A phenylalanine, set in a strand between a glutamate and a methionine, marked the site on this target, a bacterial Mth938-like domain-containing protein. The binder was a helical minibinder of 70 residues. Every structure was predicted, and every verdict on binding was computed from those structures rather than measured.

Target sequence: MQIAQDTDDSFYKIKCYEKSHIQINEMNYDTSLILSPEKLIAPWEVDLQKLSVHDFELIQALNPKIFLLGTGEKALLPPADIINFFLKLKIGIEFMTTAAACRTFNVLASEKRKVVAGLII

Starting binder: NKITEVAKEIFKKLLEDPELAEAFKEKLEEEFEIGEKAYKEALKDGEKPSKAMQNLMLFGAIYRMLKASQ

Predicted complex (target, then binder):
């Protein structure tokens, strides 16, 4: 049995981002993580200096239409092979600072888009 | 310029793989839509416009290369 409410379908909402910390709902996280409106995976074992396709293979199982990559304090361009990996899966990829990714995730989740964020801190 | 270099790498893959090129074309409108939303959110965080526009610049460059190759 479930009780439906009209106000919000997203289970996970990003409350705030401060260098090295992300508050999601009532919890604070100090590791990189992957987040959808329905699932949270923490820690995400990823090294911003050595990104490879293997770091992103788990995103396929979440089946998003849009993937947001937060690259930390600066907006960094991911390697082309990572972008091609998402193109082959017909998943849109956007890269930005982690702070911008948190804000963009909240916007897209509120629009009920099938979005996943990989947030590197 | 690093955005141009990555765009060229992706464009070369699109020329080699018609199915990948079709997937890119199918997603292009959505990529620009989401890229504009991400750009606006980055500006709210105080990002420089040139950094906040990297997504749009990348996919725009790839699109122009595809259009020129037709």
């Amino acid at each position: 049995m479930q009780i439906a409410q009209d106000t919000d379908d997203s289970f996970y909402k990003i409350k705030c981002y401060e260098k090295s910390h992300i508050q999601i709902n009532e919890m604070n996280y100090d590791t990189s993580l992957i987040l959808s409106p329905e699932k949270l995976i923490a820690p995400w074992e990823v090294d911003l200096q050595k990104l490879s396709v293997h770091d992103f293979e788990l995103i396929q199982a979440l089946n998003p239409k849009i993937f947001l990559l937060g690259t930390g304090e600066k907006a960094l361009l991911p390697p082309a092979d990572i972008i091609n990996f998402f193109l082959k899966l017909k998943i849109g990829i956007e890269f930005m600072t982690t702070a911008a990714a948190c804000r963009t995730f909240n916007v897209l989740a509120s629009e009920k888009r099938k979005v996943v964020a990989g947030l590197i801190i | 310029n690093k955005i141009t270099e990555v765009a060229k790498e992706i464009f070369k893959k699109l020329l080699e793989d018609p199915e990948l090129a079709e997937a890119f074309k199918e997603k292009l409108e959505e990529e620009f839509e989401i890229g504009e939303k991400a750009y606006k959110e980055a500006l709210k965080d105080g990002e420089k416009p040139s950094k906040a526009m990297q997504n749009l610049m990348l996919f725009g460059a790839i699109y122009r290369m595809l259009k020129a190759s037709q």

Each mutant was made from the reference, the best design up to that point, and compared with it. Substituted residues were always the binder's, and the partners they touched were the target's.

## Mutant 1

Valine went in place of Ile10, alanine in place of Glu31 and glutamate in place of Asn55. Ile10 had rested on Ala80 and Ile83, while Glu31 and Asn55 had hydrogen-bonded to the backbone of Ile93 and Phe95, respectively. What the set did, basically, was cut predicted binding sharply. No reliable complex emerged. A new acid near target Glu94 may have contributed.

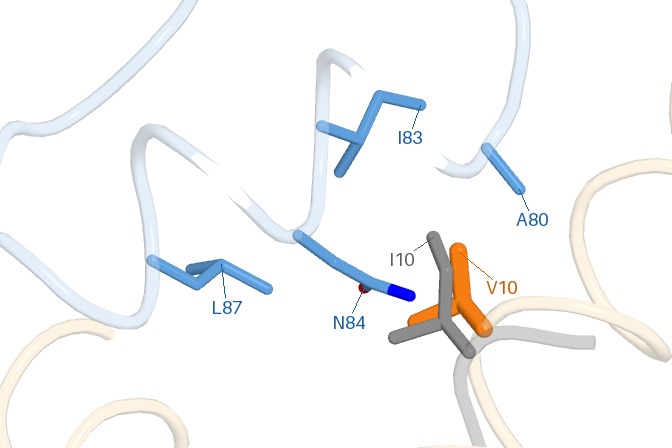
Valine (orange) in place of Ile10 (gray), with target Ala80, Ile83, Asn84 and Leu87 in blue. The close-ups each come from a single predicted structure, whose polar contacts are dashed; a bond that most other predictions lack is treated as absent in the text.

## Mutant 2

Tyrosine went in place of Lys27, which had bonded to the Lys65 backbone and lain against Lys90 and Ile91, and glycine in place of Glu33, a salt-bridge partner of Arg113. Introducing the pair greatly lowered predicted affinity. The binder's placement became uncertain. Glycine could form no bridge and may have loosened the helix.

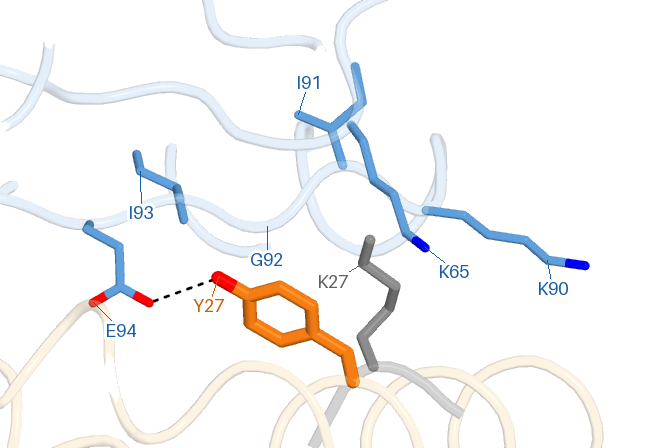
Tyrosine in place of Lys27, with target Lys65 and Lys90 through Glu94.

## Mutant 3

This mutant had tryptophan in place of Val6, which had touched Leu77 and Ala80, and glutamate in place of Leu20, which had touched Leu87 and Lys88. The change seemed to hurt predicted binding badly. No dependable pose remained. Excess bulk, or a charge against a leucine, could have been responsible.

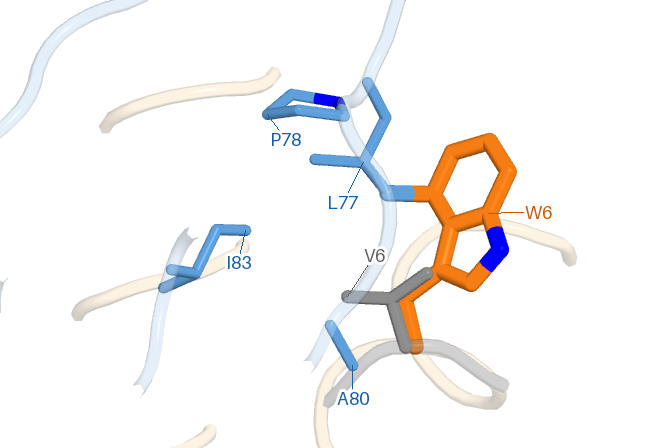
Tryptophan in place of Val6, with target Leu77, Pro78, Ala80 and Ile83.

## Mutant 4

Lysine went in place of Glu30, which had paired with Arg113, and asparagine in place of Glu47, a loop residue grazing Ala75 and Thr97. Carrying both, the binder was predicted to bind far worse than the reference. It could not be positioned with confidence. The charge reversal plausibly turned attraction to target Arg113 into repulsion.

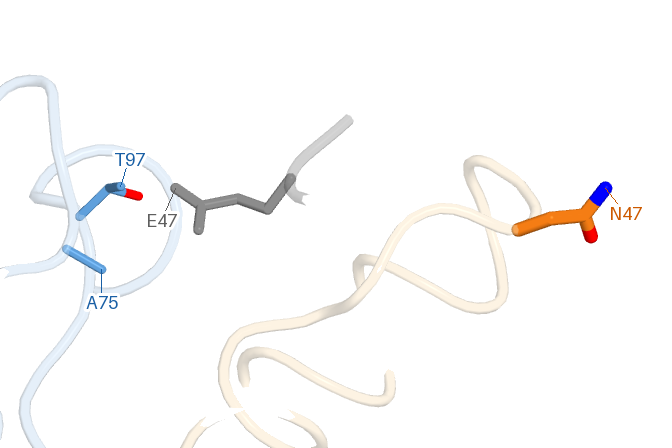
Asparagine in place of Glu47, laid onto the reference pose, with target Ala75 and Thr97.

## Mutant 5

The substitutions were methionine in place of Phe24, serine in place of Glu31 and aspartate in place of Glu41. Phe24 had met Leu87, Glu31 had met Gly92 and Ile93, and Glu41 had bridged to Arg103 and touched Thr104. Predicted binding afterward: much reduced. Without a trustworthy pose, the cause stayed open, though aspartate may have been too short for target Arg103.

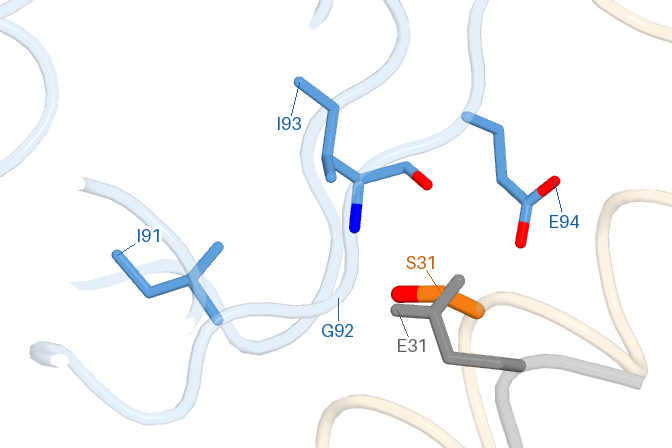
Serine in place of Glu31, laid onto the reference pose, with target Ile91 through Glu94.

## Mutant 6

Serine went in place of Ala38, which had sat on Met96, and tyrosine in place of Asn55, which had fitted against Glu94 and Phe95. In predicted standing, the mutant fell far below the reference. Its pose was unreliable. Tyrosine probably could not reproduce the small amide's bond to the target strand.

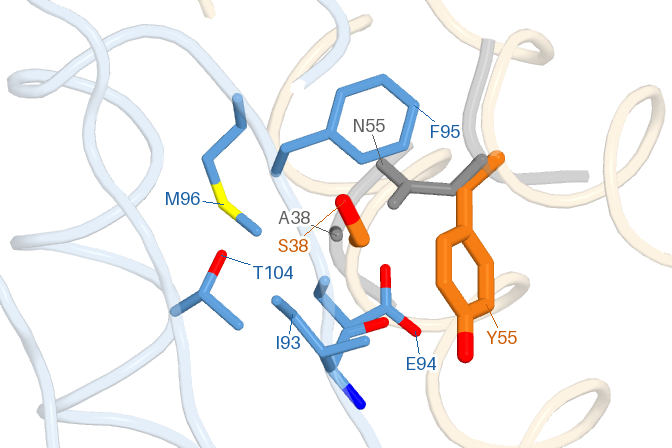
Tyrosine in place of Asn55 and serine in place of Ala38, with target Ile93 through Met96 and Thr104.

## Mutant 7

Valine went in place of Glu31, beside Gly92 and Ile93, and aspartate in place of Glu33, opposite Arg113. What these did was weaken predicted binding severely. No convincing complex formed. Both newcomers were shorter and less suited to a helix, and either might have mattered.

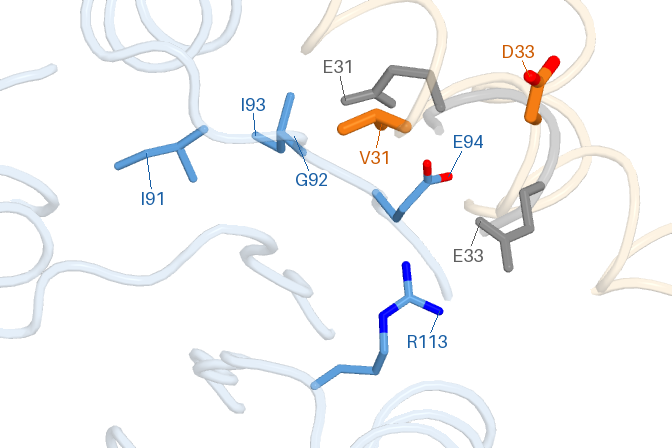
Valine in place of Glu31 and aspartate in place of Glu33, laid onto the reference pose, with target Ile91 through Glu94 and Arg113.

## Mutant 8

This mutant had leucine in place of Ala38, on Met96, and histidine in place of Lys51, which had brushed Ala75. Introducing them lowered predicted affinity steeply. Leu38 met target Glu94 and Thr104 instead, and His51 met Met96 and Ala100. Binder Glu47 gained a bridge to Arg103, but binder Lys27, Ile34 and Glu41 lost contacts, suggesting that added bulk had shifted the second helix.

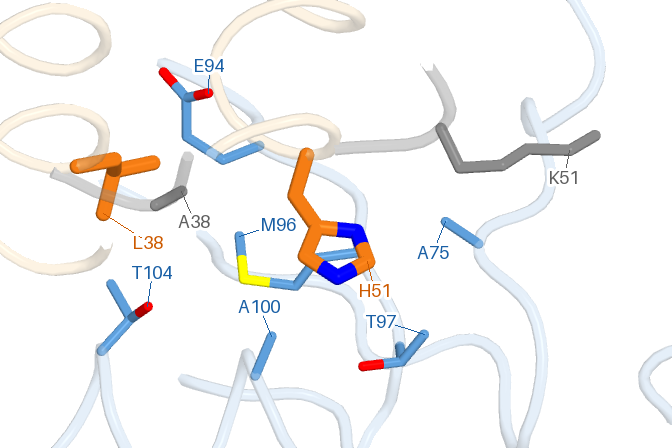
Leucine in place of Ala38 and histidine in place of Lys51, with target Ala75, Glu94, Met96, Thr97, Ala100 and Thr104.

## Mutant 9

Asparagine went in place of Glu31, which had bonded to the Ile93 backbone close to the like-charged Glu94, and leucine in place of Phe32, which had no steady partner. The change seemed to help predicted binding, and the mutant became the reference. Asn31 only skimmed the strand, Leu32 had no lasting contact, and binder Glu41 left Thr104. Relief of repulsion was plausible but unproven, since earlier neutral replacements had fared poorly alongside other substitutions.

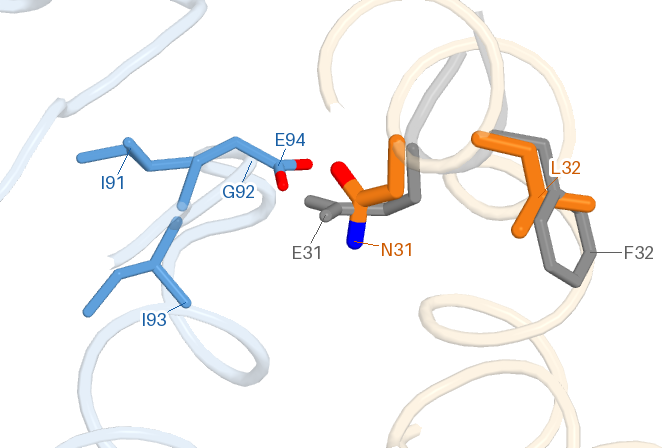
Asparagine in place of Glu31 and leucine in place of Phe32, with target Ile91 through Glu94.

## Mutant 10

Valine went in place of Lys2, barely reaching Leu77, and threonine in place of Leu20, against Leu87 and Lys88. Carrying these, the binder was expected to bind much more weakly. No firm pose emerged. Like glutamate earlier, threonine may have covered target Leu87 poorly.

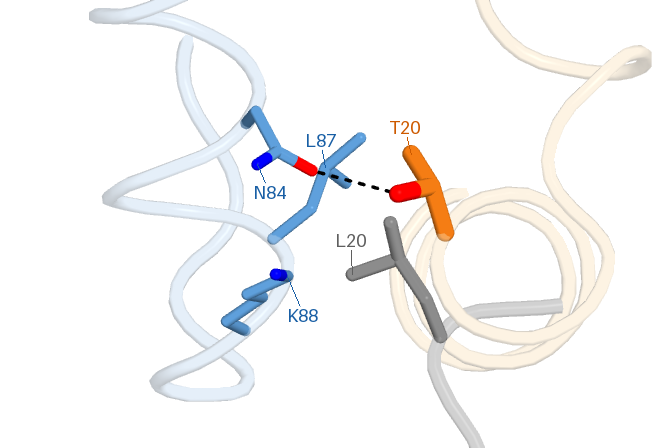
Threonine in place of Leu20, with target Asn84, Leu87 and Lys88.

## Mutant 11

Alanine went in place of Asn31, lightly touching Gly92 through Glu94, and arginine in place of Asn55, bonded to the Phe95 backbone. Modelled binding afterward: greatly reduced. Ala31 grazed Glu94, and Arg55 lay on Phe95 and Met96 without the backbone bond. Binder Gln54 lost its hold on Ala75 and Phe95, perhaps displaced by the long arginine.

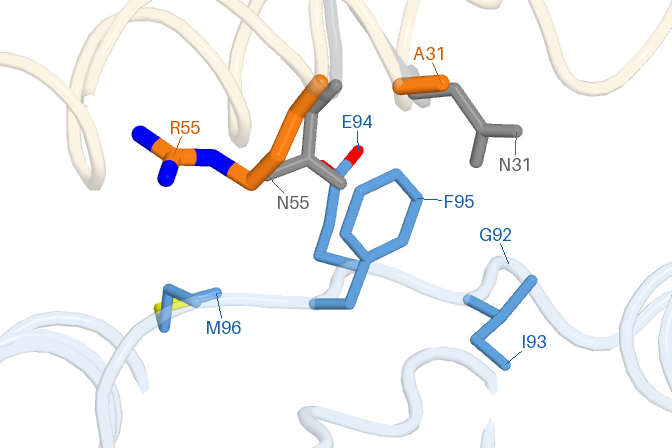
Arginine in place of Asn55 and alanine in place of Asn31, with target Gly92 through Met96.

## Mutant 12

Leucine went in place of Lys2, valine in place of Ile3 and isoleucine in place of Gln54. The first two had grazed Leu77, while Gln54 had bonded to the Ala75 backbone and touched Phe95. The set's computed standing was far beneath the reference. All the newcomers reached Leu77, and Ile54 also met Ala75 and Phe95. The extra nonpolar contact perhaps could not repay the lost hydrogen bond.

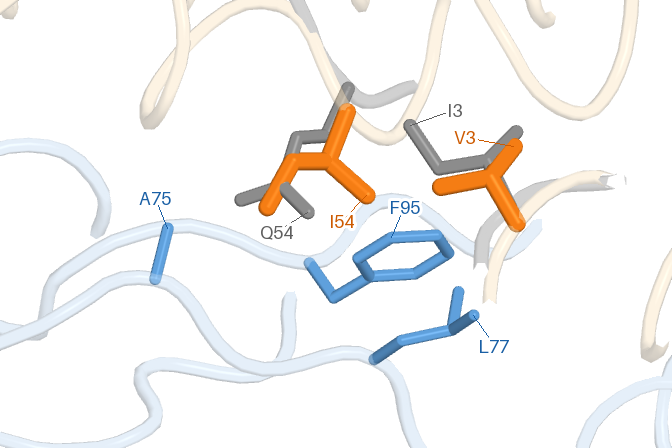
Isoleucine in place of Gln54 and valine in place of Ile3, with target Ala75, Leu77 and Phe95.

## Mutant 13

This mutant had leucine in place of Lys2, alanine in place of Leu28 and glutamine in place of Lys51. The lysines had brushed Leu77 and Ala75, respectively, and Leu28 had no regular partner. What the set did was boost predicted binding, making it the reference. Leu2 settled on Leu77, Gln51 on Ala75 and binder Phe59 on Ile83, while Ala28 stayed clear. Closer packing with Gln54 intact may have helped, though no substitution was isolated.

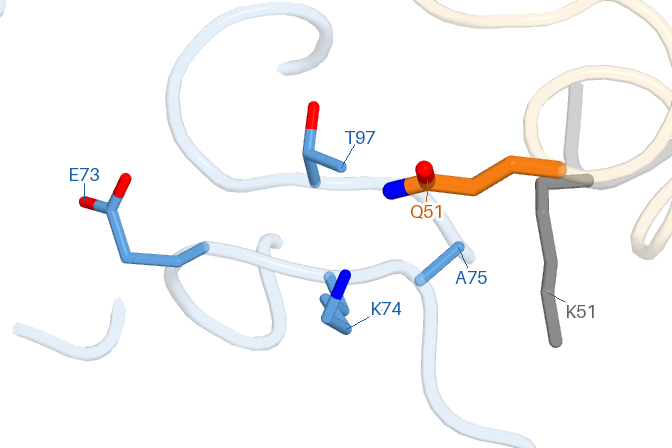
Glutamine in place of Lys51, with target Glu73, Lys74, Ala75 and Thr97.

## Mutant 14

Asparagine went in place of Lys27, along Lys90 and Ile91, and glutamine in place of Ala38, on Met96. Introducing both lowered expected affinity substantially. Gln38 kept Met96, but Asn27 hardly reached the target, probably being too short. Binder Ile10 also left Ala80, and binder Asn55 lost a hydrogen bond to Glu94.

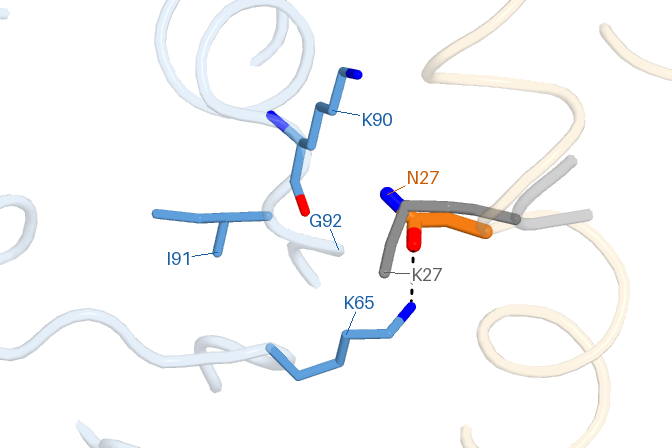
Asparagine in place of Lys27, with target Lys65, Lys90, Ile91 and Gly92.

## Mutant 15

Aspartate went in place of Ala42, just touching Ala100, and serine in place of Asn55, bonded to Glu94 and the Phe95 backbone. The change seemed to hurt predicted binding greatly. Asp42 bonded to Thr97, while binder Glu47 lost its own bond there. Ser55 kept the Glu94 bond but missed the Phe95 backbone, a loss that may have outweighed the gains.

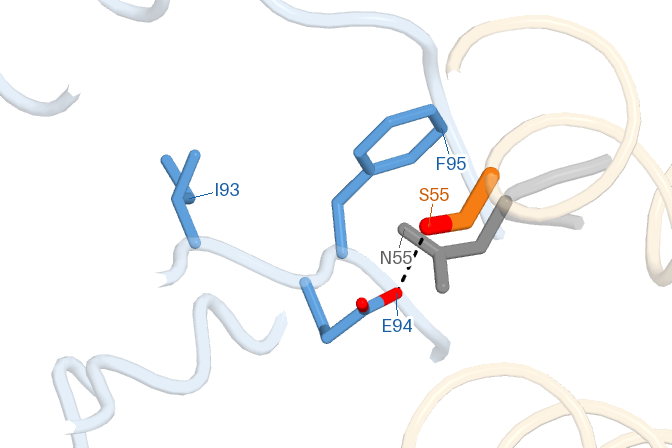
Serine in place of Asn55, with target Ile93, Glu94 and Phe95.

## Mutant 16

Leucine went in place of Ala21, which had no stable contact, and in place of Asn31, by then hydrogen-bonded to Glu94. Carrying both, the binder was predicted to bind better, and it became the reference. Leu31 lay on Gly92, while Leu21 remained off the interface. Leucine may have filled the space over the glycine and favored the helix, but Leu21 could equally have helped within the binder.

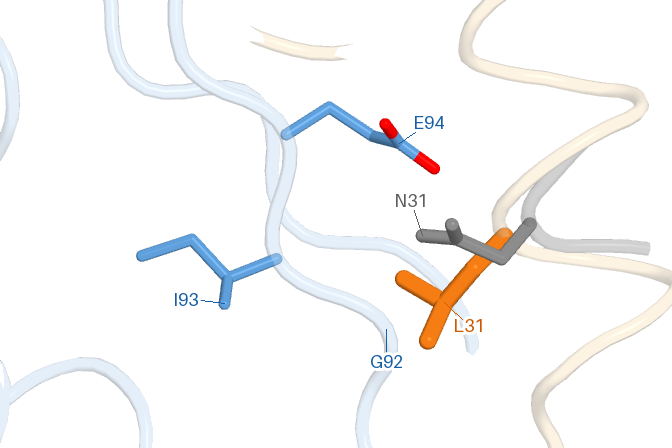
Leucine in place of Asn31, with target Gly92, Ile93 and Glu94.

## Mutant 17

Alanine went in place of Glu26, lysine in place of Ile34 and arginine in place of Glu47. Glu26 had bridged to Lys90, Ile34 had nestled among Ile66, Glu94 and Leu108, and Glu47 had bonded to Thr97. Predicted binding afterward: sharply reduced. No credible pose survived. A charge in the largely nonpolar hollow was one likely cost, and the lost bridge another.

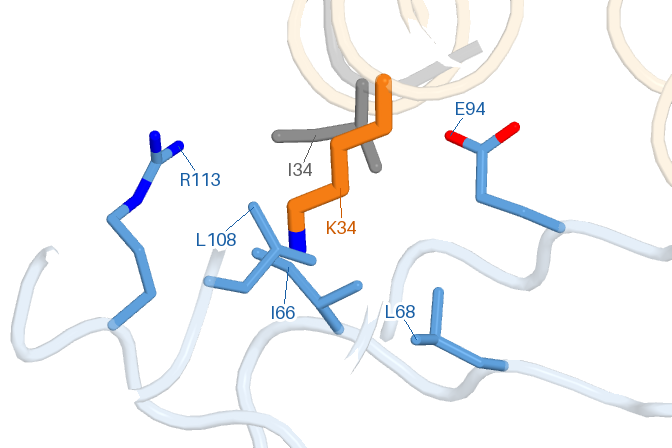
Lysine in place of Ile34, laid onto the reference pose, with target Ile66, Leu68, Glu94, Leu108 and Arg113.

## Mutant 18

Aspartate went in place of Glu33, paired with Arg113, and glutamine in place of Lys44, resting on Arg103. In predicted standing, the pair trailed the reference by a wide margin. Both newcomers barely reached their arginines, and new contacts elsewhere did not compensate. Aspartate was probably too short, consistent with mutant 7.

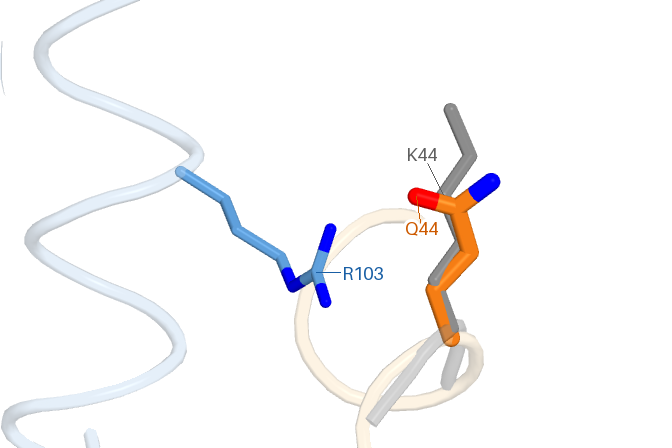
Glutamine in place of Lys44, with target Arg103.

## What the predictions favored

The best design was mutant 16, which carried Leu2, Leu21, Ala28, Leu31, Leu32 and Gln51. It had a confidently modelled interface and was predicted to bind far better than the start.

Final binder: NLITEVAKEIFKKLLEDPELLEAFKEKAEELLEIGEKAYKEALKDGEKPSQAMQNLMLFGAIYRMLKASQ

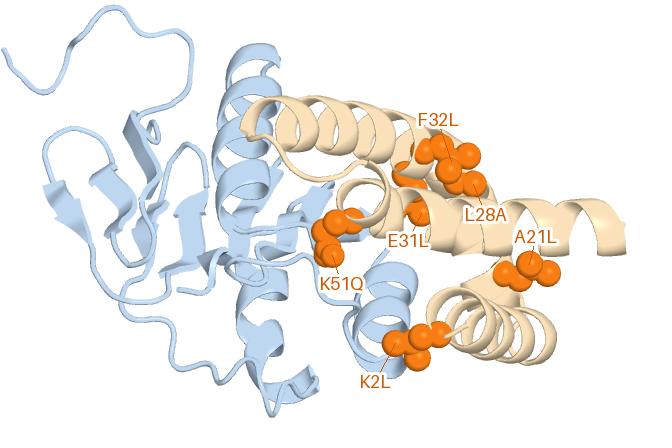
The final complex, with the target pale blue, the binder pale orange and the side chains that differ from the start as orange spheres.

Substitutions always came in groups, so preferences at single positions remained inferences. Along the target's strand, the predictions favored binder Leu31 over Gly92, a small Ala38 against Met96, and Asn55 bonded to Glu94 and the Phe95 backbone. Nearby, the amides of binder Gln51 and Gln54 bonded to the target's Ala75 backbone.

Nonpolar binder side chains covered the target's greasy patches: Leu2, Val6 and Leu58 on Leu77, Ile10 and Phe59 on Ile83, Leu20 and Phe24 on Leu87, and Ile34 between Ile66 and Leu108. Binder glutamates at 26, 30, 33 and 41 reached target Lys90, Arg113 and Arg103, and the long binder Lys27 lay along Lys90 and Ile91.

The predictions disfavored mutants that shortened or reversed those charged side chains, put polar residues at binder positions 20 or 34, enlarged Val6 or Ala38, or gave up the backbone hydrogen bonds of Gln54 and Asn55.